Client: The target is the bacterial tyrosine recombinase XerC: MEKVIENFIAYMRESKKASQNTEISYERDLKKLARYLRKQKIMDFSEVTKTDLQGYLKELQKENLALSTISRNIASIRALYHYMIRTGKMQEDPSETLKPPKLEKKMPEILSVEEVDRLLKQPNLNTPKGIRDNAMMELMYATGMRVSELIHLQITDINLQMGYVICHDSEKERIIPIGNVSRNAILQYMEHSRGFFVKNKKESSLFTNCSGKSMSRQGFWKVLKGYAVDAGIHRDITPHTLRHSFAVHMLQNGADVKSVQEMLGHSDISSTQIYLGMNVARMRDVYMKAHPRH

The starting design is an 81-residue minibinder: RSRAERRSERQFNALAKLLDAFSDAPRSHRRRVSRVARLVNANSPGSLDEADRVMTELIGAPGVSDRQRDALREFQSALRQ

The predicted pose of the binder on its target:
Amino acid sequence: MEKVIENFIAYMRESKKASQNTEISYERDLKKLARYLRKQKIMDFSEVTKTDLQGYLKELQKENLALSTISRNIASIRALYHYMIRTGKMQEDPSETLKPPKLEKKMPEILSVEEVDRLLKQPNLNTPKGIRDNAMMELMYATGMRVSELIHLQITDINLQMGYVICHDSEKERIIPIGNVSRNAILQYMEHSRGFFVKNKKESSLFTNCSGKSMSRQGFWKVLKGYAVDAGIHRDITPHTLRHSFAVHMLQNGADVKSVQEMLGHSDISSTQIYLGMNVARMRDVYMKAHPRH
Amino acid sequence: RSRAERRSERQFNALAKLLDAFSDAPRSHRRRVSRVARLVNANSPGSLDEADRVMTELIGAPGVSDRQRDALREFQSALRQ
Repeated sequence: MEKVIENFIAYMRESKKASQNTEISYERDLKKLARYLRKQKIMDFSEVTKTDLQGYLKELQKENLALSTISRNIASIRALYHYMIRTGKMQEDPSETLKPPKLEKKMPEILSVEEVDRLLKQPNLNTPKGIRDNAMMELMYATGMRVSELIHLQITDINLQMGYVICHDSEKERIIPIGNVSRNAILQYMEHSRGFFVKNKKESSLFTNCSGKSMSRQGFWKVLKGYAVDAGIHRDITPHTLRHSFAVHMLQNGADVKSVQEMLGHSDISSTQIYLGMNVARMRDVYMKAHPRH
Repeated sequence: RSRAERRSERQFNALAKLLDAFSDAPRSHRRRVSRVARLVNANSPGSLDEADRVMTELIGAPGVSDRQRDALREFQSALRQ
């Protein structure tokens, strides 16, 4: 295998199709592939299958977090096999349909329904801060909205009587129904907490920091992380953990994928088919049947 | 169900139909429908009057379909109940 690599690199130099940096990079990548293949008892590049190459890319993904490194390896592998076909050493290219593996998104941090219940019980409801923190987390889990959406909510984006929130996603808006638990948490916040922080009567943000100004992503993350520790949640969580937990819990309880996608907004899922209005009444029915905190 | 709960459900369903009817509308019309929802949420006499005015203007606007007009009228009626 080493001599085939040497011959290929010499071919690249002679053809002048690539920079010297590309030649060095491809040589390193292909030598690493050859070492992997040798461990798999594959001694000739002509014996390599697409499945073998896919296995190597998965091995690189385990070792390394850089997508650009994986894409560079695919480019070097394709260049090698094009050379081997052109020189008559092979008839079929095992790399022809080889794609960069989408980064398999790391499995999102997901809380169980029990862990969510423990988390949402941590705020001290005898304090203005605890009432606010409870309302924010209850609403985020009730709707699956992004942290950025939560912190930008206006008072007029929520209707407690009809039980919904207007959520803004770039150029589109969606309506998400909310159940009694989150409605009551927000009512307690509006009646017994918000006025403690907000002194400017023109402040229209639903949630504020302790200074009565708009909440930051980092401010909310600090709140969430603190309560996760208090709840005995020992694994790393992210600012999106409640959103991902909402999606998984709804699907586990029989919500259809399309209804959950519409609640989450199109920018995280397919951008092609999200309709707010037509599915809103159905979303309420799905929510009431499937949401653990309805 | 209480009368208040049935009224709220009718209003929610009418709003849902309204948003659906305008889902493919031009952005300017969608923004006005969203503004109607926020004015209703503000729930003051002034904001409710403005919501009704915006819906009436949309009913008469060029490029608004019969389905869209019917949804606007249905929501106006639901708010009056």

How does it sit?

Consultant: All structures and outcomes here are a model's predictions, with no laboratory measurement behind them. Binder residues run up to 81, and every higher number belongs to the target. Helix 1 lays F12, L15, A16 and L19 across a largely hydrophobic patch formed by the target's Y164, I175 and V280. Helix 2 is more polar: S34 hydrogen-bonds to E173, R38 forms salt bridges with D157 and E173, and N41 sits against T156, I158 and N159. Each trial edits the template, the best design so far.

Client: The first trial makes S8E in helix 1 and A37I in helix 2. S8 grazes the target's Q161 and M162, and A37 grazes Y164 and I166. What happens?

Consultant: The modelled interaction gets weaker, and no reliable pose emerges. Both side chains grow and one gains a charge, but their effects can't be separated.

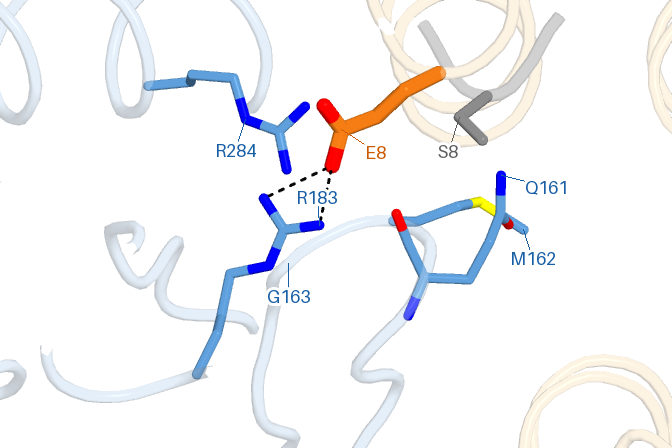
S8E near the target's Q161, M162 and R183, with the old side chain gray, the new one orange and target residues blue. Throughout, dashed lines are the polar contacts of just the one model drawn; a bond that most other predictions lack is treated as absent in the text.

Client: What about L15F with S34T? L15 rests on the target's Y164 and I175, and S34 hydrogen-bonds to E173.

Consultant: This pair outperforms in silico and becomes the template. F15 keeps the same partners, while T34 keeps the hydrogen bond and also packs against E173. The pose shifts, bringing S8 onto Q161, A16 onto A281 and L19 onto V280, while R38 leaves T156. The ring may fill the hydrophobic patch better, though either edit could be responsible.

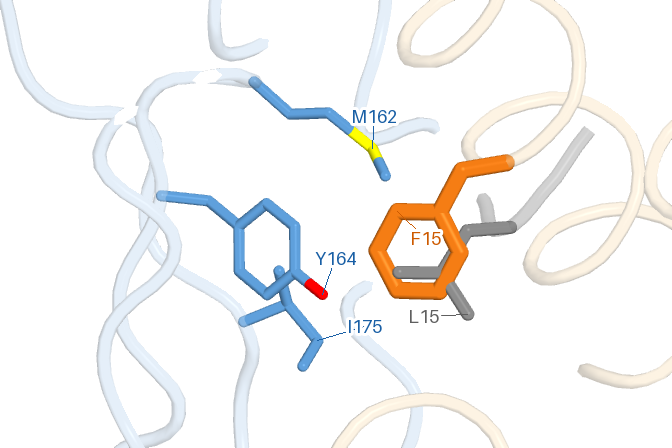
L15F beside the target's M162, Y164 and I175.

Client: Next come F22L and R38N. F22, in helix 1, only brushes the target's L276. R38 pairs with D157 and E173 and hydrogen-bonds to H168.

Consultant: The modelled interaction gets much weaker, with no dependable pose. Asparagine is short and neutral, so losing the salt bridges is a plausible cause, though F22L may contribute.

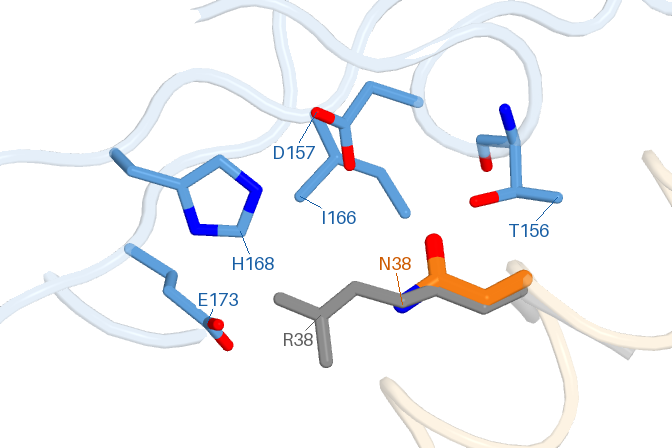
R38N laid onto the template's pose, near the target's D157, H168 and E173.

Client: And E9D with R38H? E9, in helix 1, has a salt bridge to the target's R284, and R38 has those same acidic partners.

Consultant: That variant underperforms badly in silico. D9 keeps its salt bridge. H38 touches T156 and hydrogen-bonds to D157, but no longer reaches E173 or H168. This suggests that a short, mostly neutral histidine is a poor substitute for arginine's reach and charge.

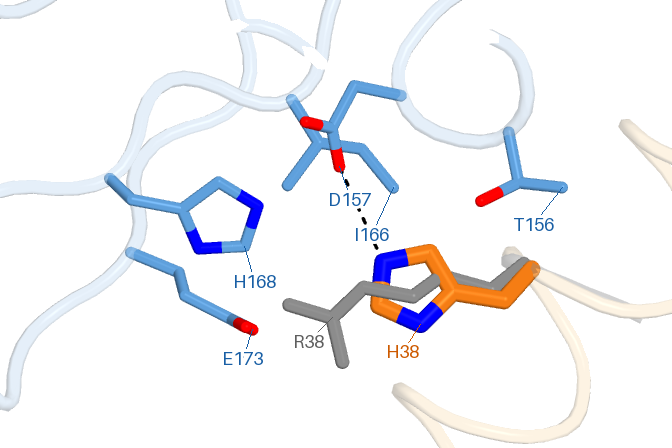
R38H among the target's T156, D157, H168 and E173.

Client: Suppose E9Y replaces that R284 partner, and V40F changes a helix 2 residue that skims the target's N159 and M162?

Consultant: The modelled interaction weakens sharply, and the binder has no convincing placement. Tyrosine gives up the negative charge and phenylalanine may crowd the target loop, so either could be at fault.

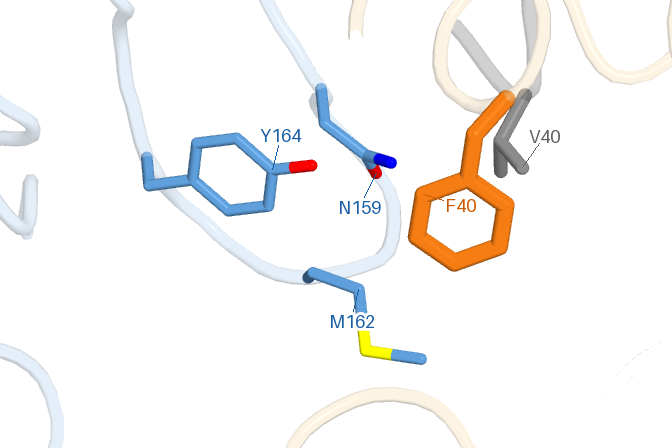
V40F near the target's N159, M162 and Y164.

Client: How do R30I and F75I fare? R30, in helix 2, leans on the target's L276, and F75, in helix 4, on M162.

Consultant: They underperform by a wide margin in silico, leaving the pose uncertain. Isoleucine branches close to the backbone and reaches less far than either original, so it may miss both partners.

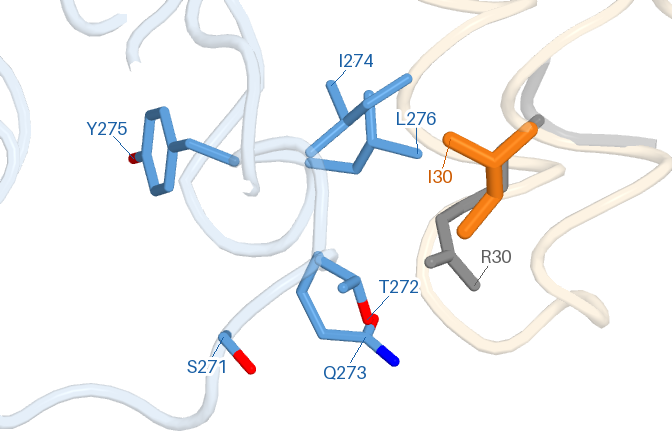
R30I beside the target's stretch from S271 to L276.

Client: Then Q11E and F22D, both in helix 1? Q11 hydrogen-bonds to the target's Q161 and lies against M162, while F22 brushes L276.

Consultant: Here the modelled interaction is far weaker, without a trustworthy pose. Both edits put negative charge near hydrophobic side chains, which may be costly. Glutamate also lacks glutamine's hydrogen-bond donor.

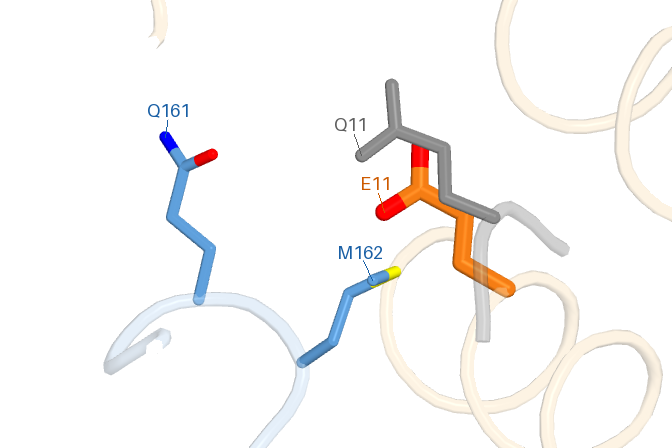
Q11E next to the target's Q161 and M162.

Client: What of R30Y with N41T? R30 rests on the target's L276. N41 hydrogen-bonds to N159, Y164 and the backbone of T156, and also packs against I158.

Consultant: In silico the pair underperforms heavily, and no pose is well supported. Asparagine's amide can donate and accept hydrogen bonds in a geometry that threonine probably can't reproduce. The tyrosine's share in the loss is unknown.

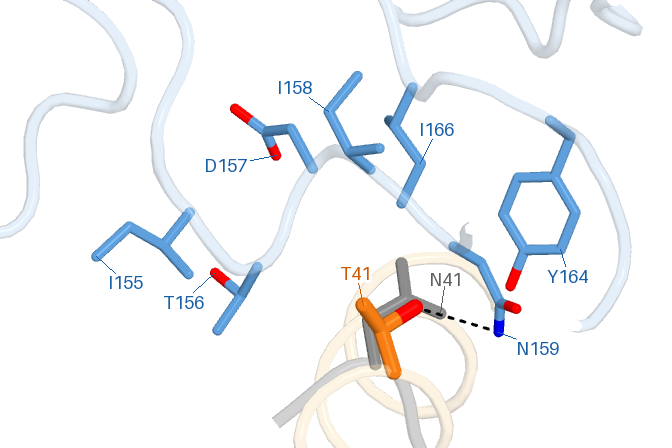
N41T among the target's T156, I158, N159 and Y164.

Client: Now E9Q and R38T, at the binder's salt bridges to R284 and to D157 and E173?

Consultant: The result is a much weaker modelled interaction. Q9 hardly meets R284, and T38 only grazes T156 and I166. T34 also loses its hydrogen bond to E173, and N41 its contact with I158. Removing the charge pairs seems to loosen neighbouring contacts too.

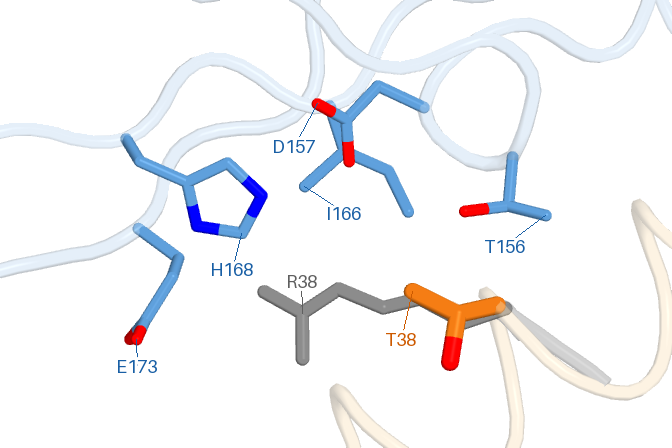
R38T near the target's T156, D157, I166 and E173.

Client: And E9M with N41P? E9 pairs with the target's R284, and N41 bonds to T156, N159 and Y164.

Consultant: They underperform severely in silico, and the model finds no firm pose. Methionine can't form a salt bridge, while proline has no side-chain amide and may distort helix 2.

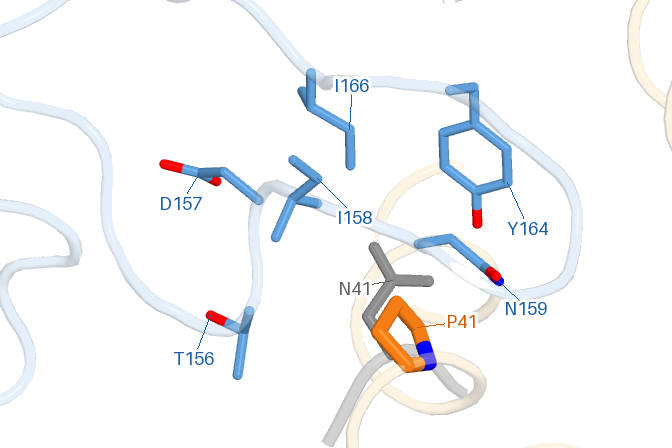
N41P facing the target's T156, N159 and Y164.

Client: What does R30Q do alone, where arginine lies against the target's L276?

Consultant: The modelled interaction gets stronger, and this is the new template. Q30 touches both I274 and L276. R31 also meets I274 and R38 meets I166, although T34 no longer packs on E173. A neutral, flexible, unbranched side chain may settle beside these hydrophobic residues more easily than a charged one. Isoleucine and tyrosine offer a different shape, but each came with another edit.

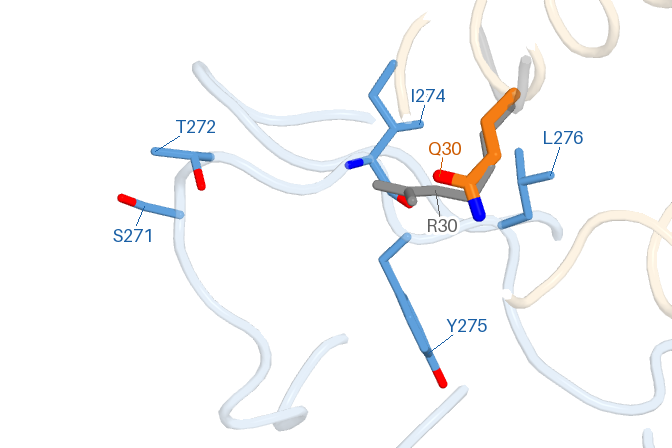
R30Q beside the target's I274, Y275 and L276.

Client: What if S8E is paired with S23G? S8 now hydrogen-bonds to the backbone of the target's Q161, and S23, in a loop, has no lasting target contact.

Consultant: The variant underperforms in silico. E8 stays against Q161 and gains a salt bridge with R183, but loses the backbone hydrogen bond. G23 makes no steady contact either. The lost bond may outweigh the new charge pair, or glycine may loosen the loop.

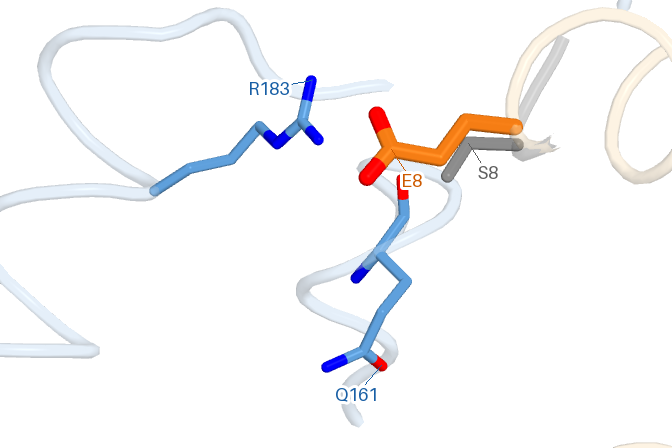
S8E with the target's Q161 and R183.

Client: How about T34K with A37I? At this point T34 only skims the target's E173, I274 and L276, and A37 skims Y164 and I166.

Consultant: Together they outperform in silico, so both enter the template. K34 forms a salt bridge with E173, and both K34 and I37 pack against Y275. L19 moves from I175 to Y275, F15 gains M162, and S8 hydrogen-bonds to R183, while R27 and Q30 let go of I274. Lysine plausibly suits this spot because its tip reaches the acid while its hydrocarbon stem lies along the ring. A37I also appeared in the weaker first trial, so its value may depend on its neighbours.

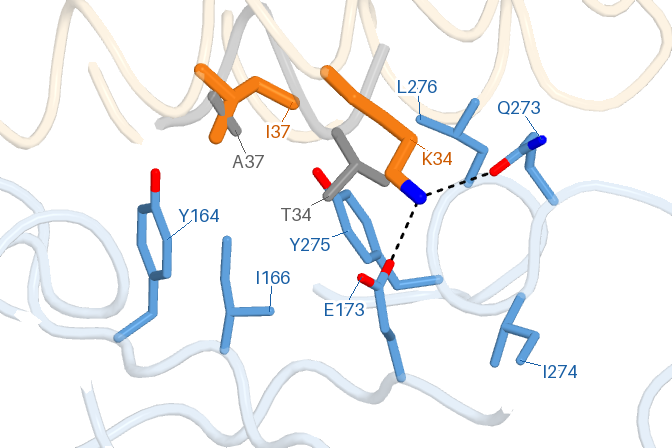
T34K and A37I near the target's Y164, E173 and Y275.

Client: Next are F12M and L19A in helix 1. F12 sits among the target's M162, Y164, V280 and R284, and L19 against Y275, L276 and V280.

Consultant: The modelled interaction becomes far weaker, with no clear pose. Trading a flat ring for a flexible chain and trimming leucine to a methyl probably leaves the hydrophobic patch underfilled.

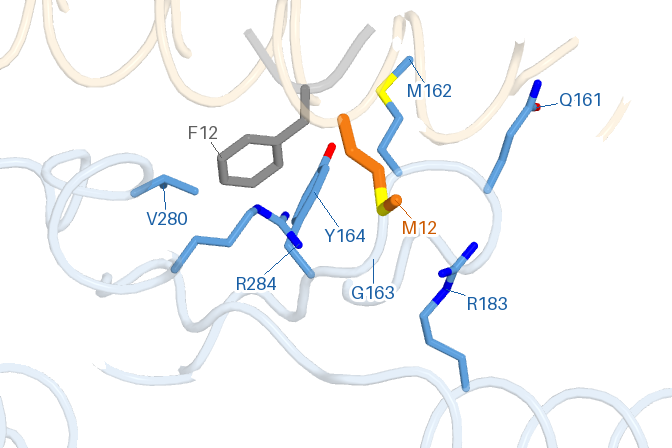
F12M amid the target's M162, Y164, V280 and R284.

Client: And F12L with K34L? F12 has those same neighbours, and K34 pairs with the target's E173 and lies on Y275.

Consultant: This one underperforms greatly in silico, again without a settled pose. Leucine offers less surface than phenylalanine at 12 and no charge for E173 at 34. Either loss could explain it.

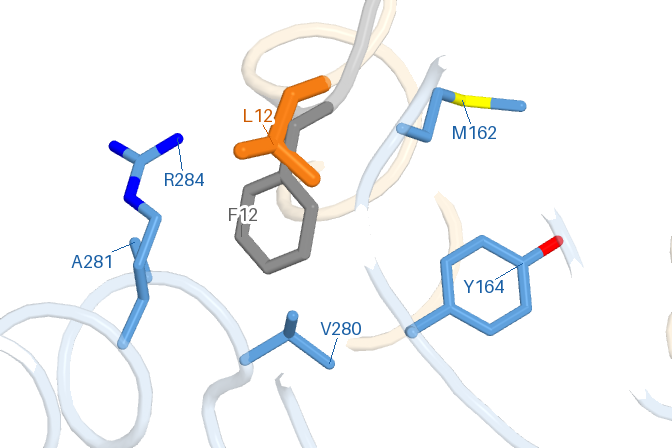
F12L near the target's M162, Y164 and V280.

Client: Which design comes out best overall?

Consultant: The template formed by T34K and A37I, which also carries L15F and R30Q. It far outperforms the start in silico, and its interface is predicted with confidence. Its sequence is: RSRAERRSERQFNAFAKLLDAFSDAPRSHQRRVKRVIRLVNANSPGSLDEADRVMTELIGAPGVSDRQRDALREFQSALRQ

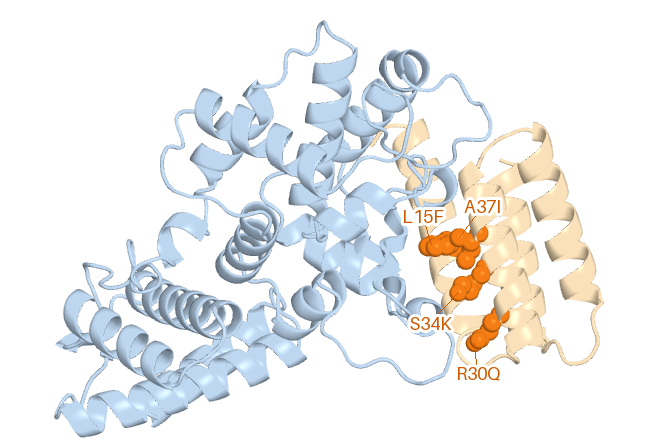
The final complex, with the target pale blue, the binder pale orange and side chains that differ from the start as orange spheres.

Client: So what does this target want from a binder?

Consultant: The predictions favor a substantial hydrophobic face on helix 1, with aromatic F12 and F15 over the target's M162 and Y164, and L19 against Y275, L276 and V280. Q11 and F75 also cover M162, and small S8 hydrogen-bonds to Q161 and R183. On helix 2, they favor neutral Q30 beside L276, a long positive side chain at 34 for E173, hydrophobic I37 on Y275, and N41's amide for T156, N159 and Y164.

They disfavor variants that shrink F12 or L19, replace N41, or add acids at 8, 11 or 22. E9 and R38 also look worth keeping, since every variant replacing either fares far worse, although neither is a steady contact in the final pose. These warnings all come from paired edits, so the blame on any one position is an inference.